User: The target is a heavy-metal-associated domain-containing protein from Acidocella sp., and the binder is a nanobody. How does the starting design sit?

Target: MTGIQKAEGQWHEFAVPEMHCGGCVRAIEAAVKAVEPDALVVAELEARRVKVKGTLAAGVYQEAIEGAGFDARLV

Starting design: QVQLVESGGGLVQAGGSLRLSCAASGSPISIYIVGWYRQAPGKQRDFLAVIFTSGSIYYADSVKGRFTISRDNAKNTAYLQMNSLKVEDTAVYYCAATDVSADPETYWGQGTQVTVSS

Predicted structure:
């Protein structure tokens, strides 16, 4: 426990047109959680959308998704 | 499958520097997202730095400007250069390699102790 109050995370949404399967979803989740283990990742496979709730800038999550091999565009 | 072995930990005075190594075997380190983490007694494991397969790098705010992650693909090794060490940096340091294929897996090293004395 620290004496410092942290800001709550916020949701960011990304279009991920190359996300076609459950394996893609798992790869994206693994990449995001490598940077922020407590982040929440919600993938909507049919819509080709990934939502991330976390405390970092949206660009960090975009880089993580792209690091997993998928183009990502902040919506 | 990749096996990771951390080395380079030890005892250092505050203000000093250490370089940690994460030697990979069984697979090329270049195909993984490689991260460094630490865990102090009684605390949760903290993220420190990551190098993505693209080569992009991100640092936790607590270590930005003091720590540098790098990767040498020819030596199959990742590094964490730690400068301006503080007593609060005392922890067990771990590297991890994350496979971002269709069936992802994270592989952890055994950890290396870093102790910073005042």
């Amino acid at each position: 426990m620290t004496g410092i109050q942290k800001a709550e995370g916020q949701w960011h949404e990304f279009a991920v047109p190359e996300m076609h399967c459950g394996g893609c979803v798992r790869a994206i989740e693994a990449a995001v959680k490598a940077v922020e283990p407590d982040a929440l990742v919600v993938a909507e496979l049919e819509a080709r959308r990934v939502k991330v709730k976390g405390t970092l800038a949206a660009g960090v999550y975009q880089e993580a998704i792209e690091g997993a091999g998928f183009d990502a565009r902040l919506v | 499958q990749v096996q990771l072995v951390e080395s380079g930990g030890g005892l250092v005075q505050a203000g000093g520097s250490l370089r940690l190594s994460c030697a990979a075997s069984g697979s090329p380190i270049s195909i993984y997202i490689v991260g460094w983490y630490r865990q102090a007694p009684g605390k949760q494991r903290d993220f420190l730095a990551v190098i993505f397969t693209s080569g992009s790098i991100y640092y936790a705010d607590s270590v930005k400007g003091r720590f540098t992650i790098s990767r040498d693909n020819a030596k199959n090794t990742a590094y964490l250069q730690m400068n301006s060490l503080k007593v609060e940096d005392t922890a067990v340091y771990y590297c991890a390699a994350t496979d971002v294929s269709a069936d992802p897996e994270t592989y952890w090293g055994q950890g290396t102790q870093v102790t910073v004395s005042s």

Expert: Structures and outcomes here are computed rather than measured, with each change judged by how a structure predictor rates the interface. Numbering runs sequentially along each chain, without an antibody scheme.

The nanobody lies across an alanine-rich helical face. Its CDR1 and CDR3 loops cover the target's Arg26 to Ala31, CDR2 reaches Val35 and Leu56 to Gly67, and framework residues Tyr37 and Phe47 meet the target's Ala34 and Val35. This design is our first baseline.

User: What happens with isoleucine 33 to tryptophan in CDR1, plus threonine 53 to glutamine in CDR2?

Expert: That design is inferior by the score. Ile33 rests on the target's Ala31, and Thr53 hydrogen-bonds to its Gly67 backbone. The variant cannot be placed reliably, so its contacts are unknown, and either larger side chain could be responsible.

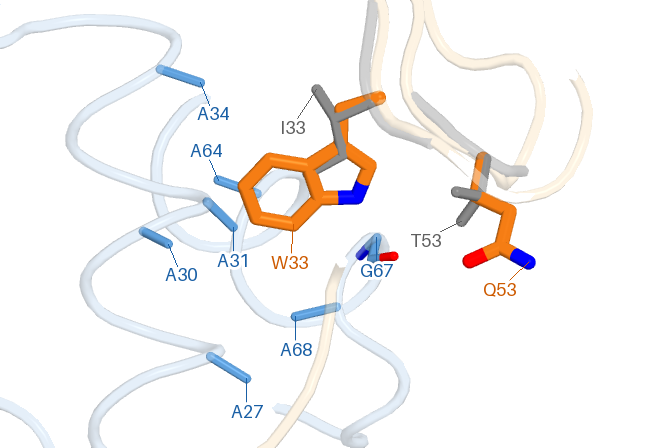
Isoleucine 33 to tryptophan and threonine 53 to glutamine, overlaid on the baseline pose near target Ala31 and Gly67, with old side chains gray, new ones orange and target residues blue. Throughout, dashed lines are the polar contacts of just the one model drawn; the text follows the consensus of the predictions, so the two can differ.

User: And valine 100 to glutamine, in CDR3?

Expert: It is predicted to weaken binding. Val100 sits against the target's Ala31 and Ala68, and with glutamine the docking becomes uncertain. In this setting, a longer, polar side chain may replace that nonpolar contact poorly.

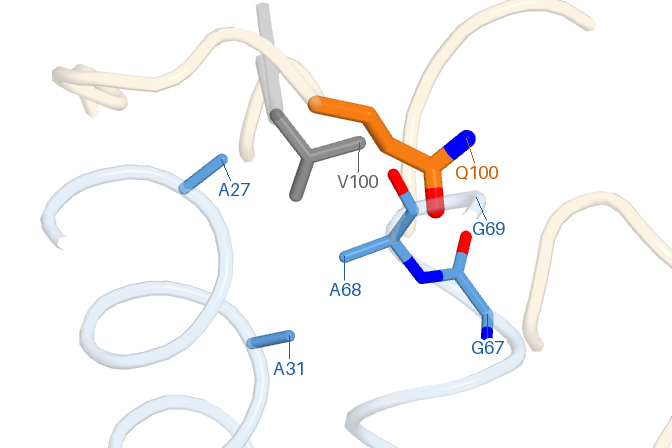
Valine 100 to glutamine, overlaid on the baseline pose near target Ala31 and Ala68.

User: How about valine 100 to tyrosine with alanine 102 to isoleucine?

Expert: The result is a poorer predicted binder. In the baseline, Val100 meets the target's alanines and Ala102 makes a backbone hydrogen bond to its Arg26. Both substitutions add bulk to CDR3, but no dependable structure emerges to show which matters.

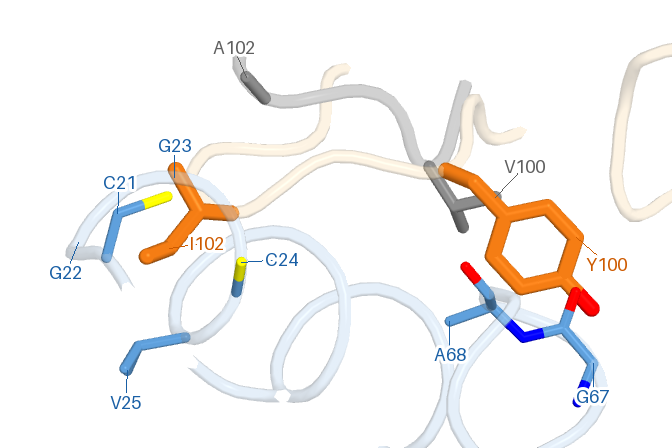
Valine 100 to tyrosine and alanine 102 to isoleucine, overlaid on the baseline pose near target Cys21 to Val25, Gly67 and Ala68.

User: What does proline 104 to leucine do in that loop?

Expert: It scores as inferior. Pro104 lies against the target's Arg26, Ala27 and Ala30, while the leucine design has no trustworthy placement. Proline restricts the backbone, so it may help shape CDR3.

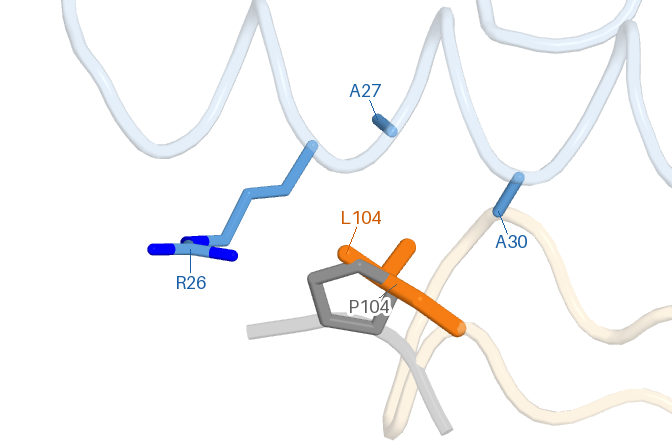
Proline 104 to leucine, with target Arg26, Ala27 and Ala30.

User: And proline 104 to tryptophan?

Expert: Binding is again predicted to weaken. The model cannot settle on an arrangement to replace proline's contacts. Since an aliphatic and an aromatic replacement both fall short, the compact, rigid ring may matter more than nonpolar surface.

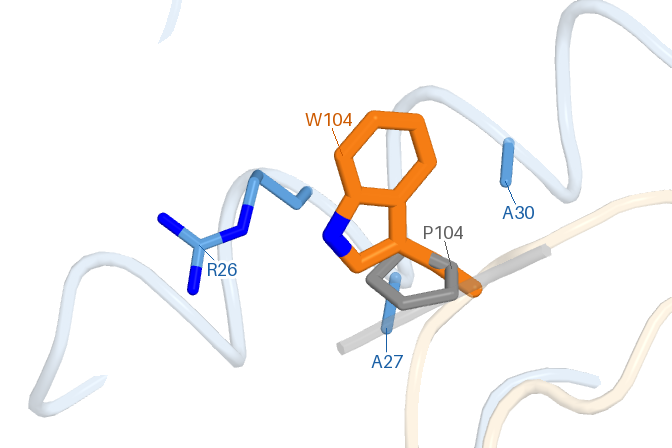
Proline 104 to tryptophan, overlaid on the baseline pose near target Arg26, Ala27 and Ala30.

User: Suppose we combine valine 50 to arginine in CDR2 with valine 100 to isoleucine, alanine 102 to histidine and proline 104 to valine?

Expert: By the score, this is inferior. Val50 only grazes the target's Val35, so arginine introduces charge near a nonpolar spot, while the other substitutions alter CDR3's contacts with the Arg26 helix. The pose is unreliable, and no single cause can be separated out.

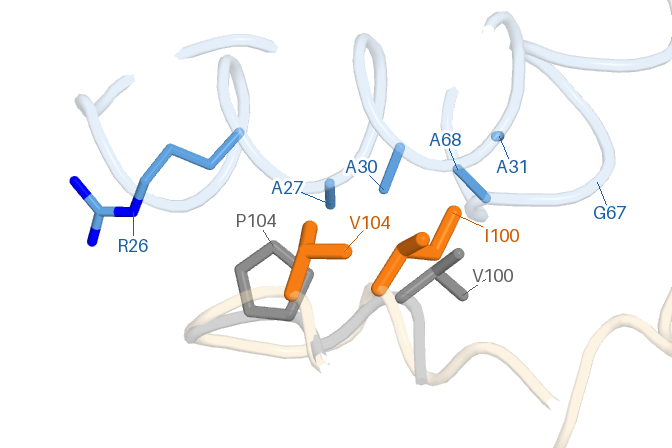
Proline 104 to valine and valine 100 to isoleucine, overlaid on the baseline pose near target Arg26, Ala30, Ala31 and Ala68.

User: What about isoleucine 33 to tyrosine, serine 54 to asparagine, valine 100 to glutamine and threonine 106 to alanine?

Expert: This is a far better predicted binder and becomes the baseline. The pose shifts. Where isoleucine met only the target's Ala31, Tyr33 covers Ala27, Ala30 and Ala31 and hydrogen-bonds to the Ala27 backbone. Gln100 moves onto Ala27 and Ala30, with a backbone hydrogen bond to Arg26. Asn54 in CDR2 now brushes Gly67 to Gly69, while position 106 in CDR3 still has no steady contact.

The binder's Phe52 trades Val35 for Ala31 and Ala68, Ser56 gains Gly67, and Thr53 and Ala102 lose their hydrogen bonds. Small target side chains leave backbone accessible, which plausibly suits tyrosine's ring and hydroxyl. No substitution earns sole credit, though, and glutamine alone was unfavorable, so context matters.

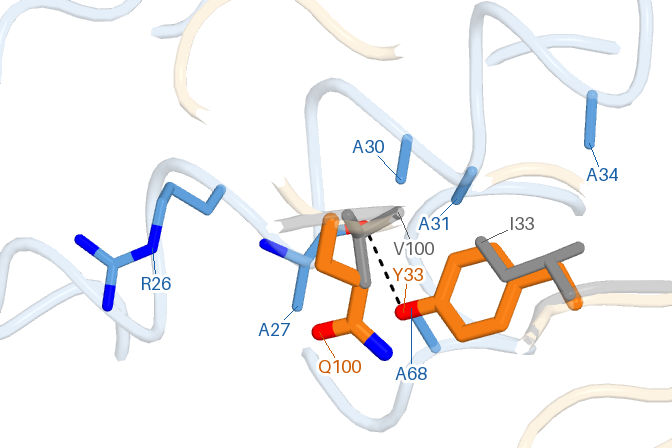
Valine 100 to glutamine and isoleucine 33 to tyrosine, with the old binder overlaid on the new pose near target Arg26, Ala27, Ala30 and Ala31.

User: From there, tyrosine 33 to asparagine and alanine 102 to tyrosine?

Expert: They are predicted to weaken binding greatly. Asn33 reaches only the target's Ala34, giving up tyrosine's hydrogen bond and broad coverage, and the binder's Phe52 loses Ala68. Position 102 skims Arg26 and Glu29 either way, so the loss at 33 is the likelier cause.

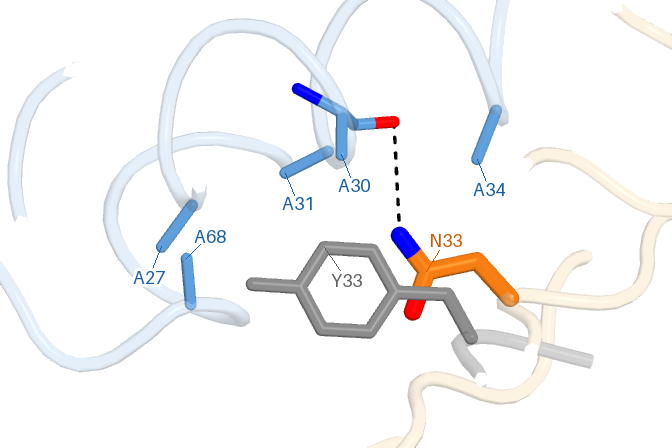
Tyrosine 33 to asparagine, with target Ala27, Ala30, Ala31 and Ala34.

User: How does phenylalanine 52 to threonine fare with proline 104 to leucine?

Expert: It is far inferior by the score. Phe52 in CDR2 bridges both target helices through Ala31, Ala64, Gly67 and Ala68, and Pro104 meets Glu29 and Ala30. The variant's placement is uncertain. Threonine is probably too small to span that surface, but leucine 104 was already unfavorable alone.

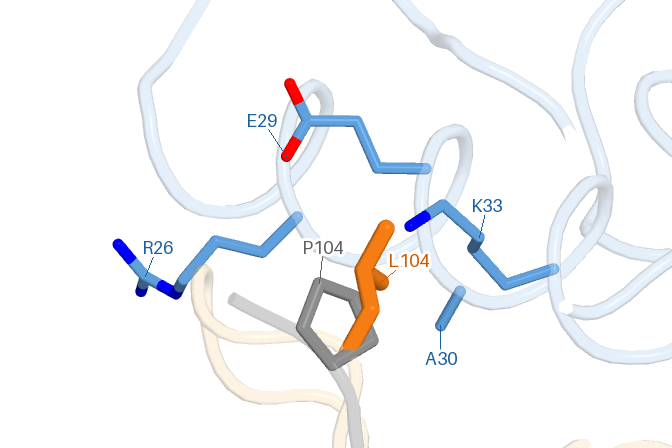
Proline 104 to leucine, overlaid on the baseline pose near target Arg26, Glu29, Ala30 and Lys33.

User: And aspartate 99 to asparagine with aspartate 103 to asparagine, both in CDR3?

Expert: The pair is predicted to strengthen binding, and both carry forward. Position 99 still just grazes the target's Ala30, and 103 has no steady contact. Elsewhere, Tyr33 gains the target's Ala34 and Gln100 loses its bond to Arg26. Removing negative charge might help near the target's Glu29, but the contacts don't clearly explain the gain.

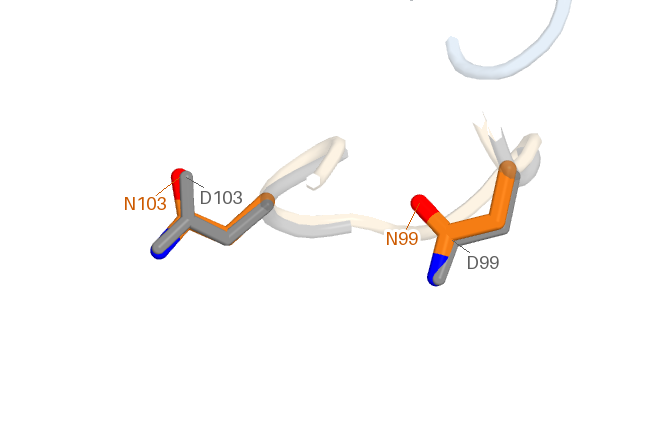
Aspartate 99 to asparagine and aspartate 103 to asparagine, with no target residue close enough to draw.

User: What about asparagine 54 to methionine?

Expert: That gives a much poorer predicted binder. In the current baseline, Asn54 hydrogen-bonds to the target's Gly67 backbone. Methionine makes no lasting contact, the pose shifts, and the binder's Tyr58 loses Val35. This lone substitution suggests the end of that helix favors a hydrogen-bonding partner over a nonpolar chain.

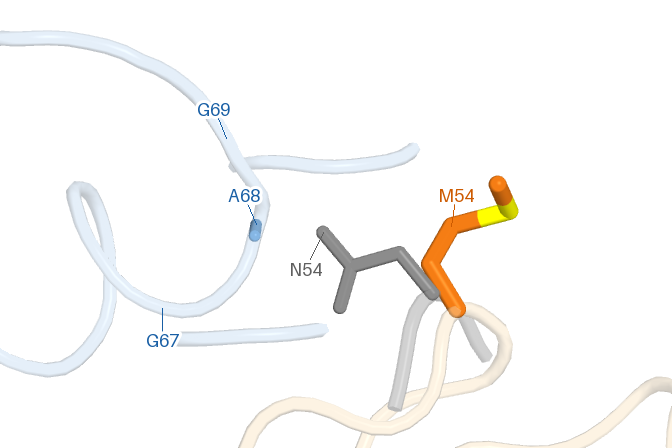
Asparagine 54 to methionine, with target Gly67, Ala68 and Gly69.

User: And tyrosine 58 to leucine, also in CDR2?

Expert: It is superior by the score, so Leu58 joins the baseline. Tyrosine touches the target's Val35, Val60 and Glu63, whereas leucine settles against Glu63 and Ala64. The binder's Phe52 loses Ala68, and Pro104 loses Lys33. The smaller side chain may fit this helix more comfortably, even as contacts disappear.

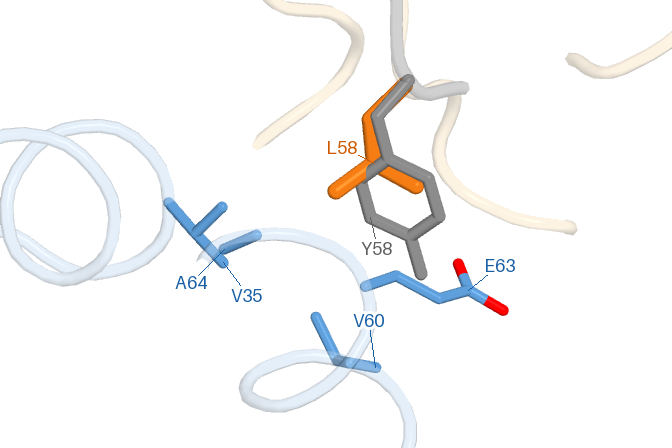
Tyrosine 58 to leucine, with target Val35, Val60, Glu63 and Ala64.

User: Suppose we make tyrosine 33 to isoleucine, asparagine 54 to serine, leucine 58 to tyrosine and glutamine 100 to valine?

Expert: Predicted binding weakens sharply. These restore the starting residues at positions that contact the target's Ala27, Gly67, Glu63 and Arg26, where Gln100's backbone bond is present again in the baseline. No reliable complex results. The group evidently matters, and the retained substitutions at 99, 103 and 106 cannot compensate.

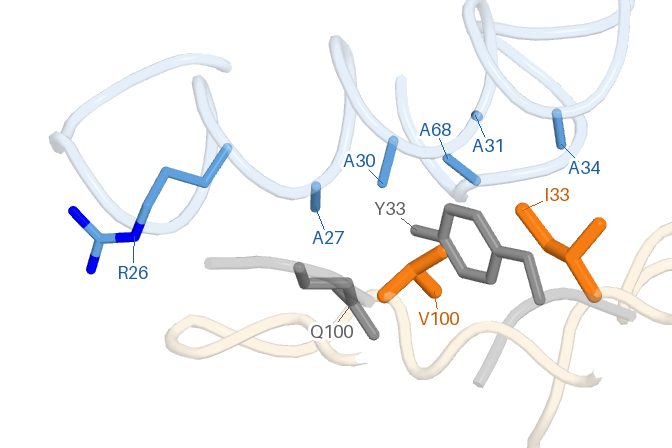
Tyrosine 33 to isoleucine and glutamine 100 to valine, with target Arg26, Ala27, Ala30 and Ala31.

User: What does serine 101 to threonine do in CDR3?

Expert: The score is essentially unchanged, and the baseline stays. Either residue only brushes the target's Arg26, although Gln100 loses its contact with Ala27. An extra methyl group seems tolerable at this edge.

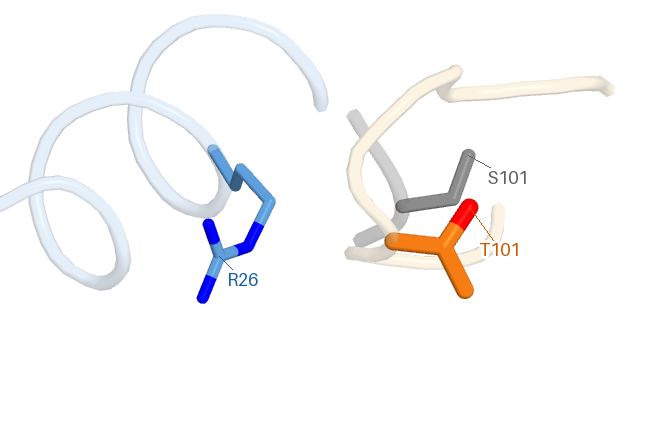
Serine 101 to threonine, with target Arg26.

User: How about tyrosine 33 to leucine, phenylalanine 52 to histidine, leucine 58 to tyrosine and glutamine 100 to methionine?

Expert: This design is far inferior by the score. It removes the hydroxyl that can bond to the target's Ala27, puts a more polar ring where Phe52 meets Ala31 and Ala64, and replaces the residues against Glu63 and Arg26. With the docking unresolved, blame cannot be apportioned.

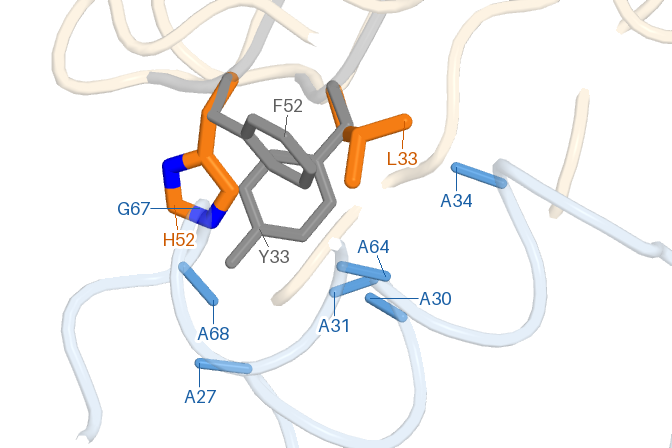
Tyrosine 33 to leucine and phenylalanine 52 to histidine, overlaid on the baseline pose near target Ala27, Ala31, Ala64 and Gly67.

User: And valine 50 to isoleucine with serine 101 to glycine?

Expert: It is a poorer predicted binder. Before and after, these positions only skim the target's Ala34 and Arg26, respectively. However, Tyr33 loses the target's Ala34, framework Trp108 loses Pro37, and Ser56 swaps close packing for a backbone hydrogen bond at Gly67. Extra bulk at 50 or a looser CDR3 could be disturbing neighboring residues.

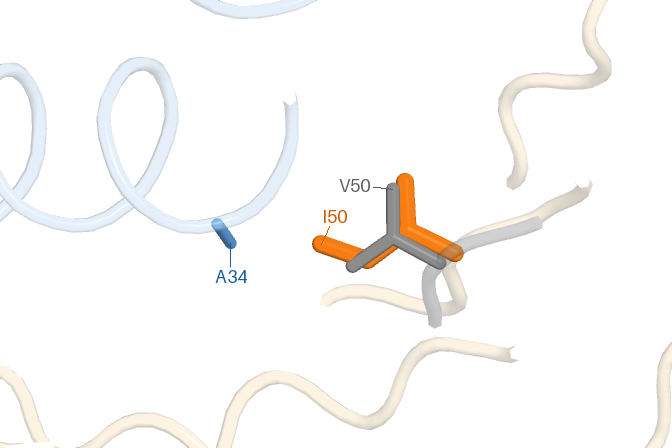
Valine 50 to isoleucine, with target Ala34.

User: What about serine 56 to aspartate in CDR2 with asparagine 99 to lysine?

Expert: They are predicted to weaken binding. Ser56 fits against the target's Gly67, whereas aspartate makes only glancing contact with Glu66 and Gly67. Position 99 keeps its faint touch on Ala30. Repulsion from Glu66 is plausible, though lysine may also contribute.

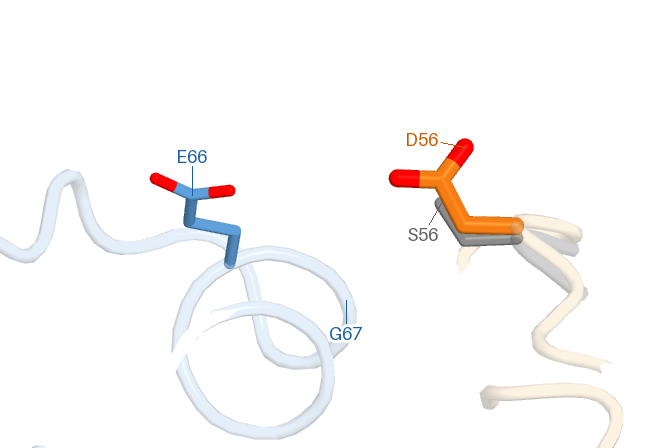
Serine 56 to aspartate, with target Glu66 and Gly67.

User: Which design comes out best, and what does this target want?

Expert: The best is the baseline reached with tyrosine 58 to leucine. Compared with the start, it carries Tyr33, Asn54, Leu58, Asn99, Gln100, Asn103 and Ala106. It is a far better predicted binder, with a confidently modelled interface.

Final design: QVQLVESGGGLVQAGGSLRLSCAASGSPISIYYVGWYRQAPGKQRDFLAVIFTNGSILYADSVKGRFTISRDNAKNTAYLQMNSLKVEDTAVYYCAATNQSANPEAYWGQGTQVTVSS

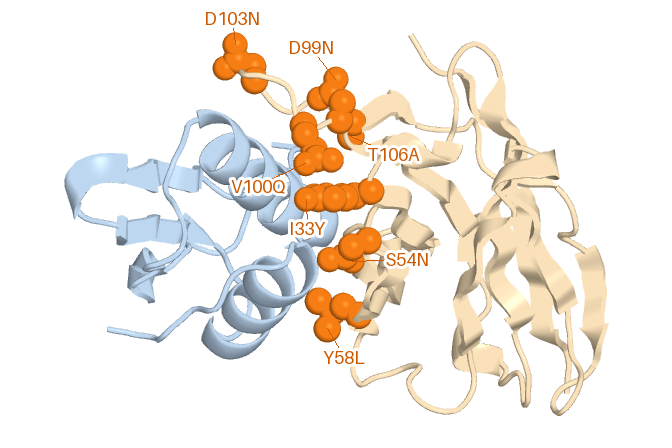
The whole final complex, with the target pale blue, the binder pale orange and side chains that differ from the start as orange spheres.

The predictions favor covering the target's small helical residues while hydrogen-bonding to its exposed backbone. On the binder, that means aromatic rings at Tyr33, over the target's Ala27 to Ala34, and at Phe52, between the helices. It also means a polar Asn54 and a small Ser56 at the target's Gly67, and leucine rather than tyrosine at 58, against Glu63 and Ala64.

In CDR3, they favor Pro104 alongside Thr98 at the target's Ala30, neutral residues at 99 and 103, and Gln100 when its accompanying substitutions are present. Framework Tyr37, Phe47 and Trp108 complete the interface at the target's Ala34, Val35 and Pro37, though their alternatives are untested.

The clearest things to avoid are replacing the binder's Pro104 and putting methionine at 54. Judging from combined substitutions, the predictions also disfavor losing Tyr33 or Phe52, enlarging Val50, and placing an acidic side chain beside the target's Glu66.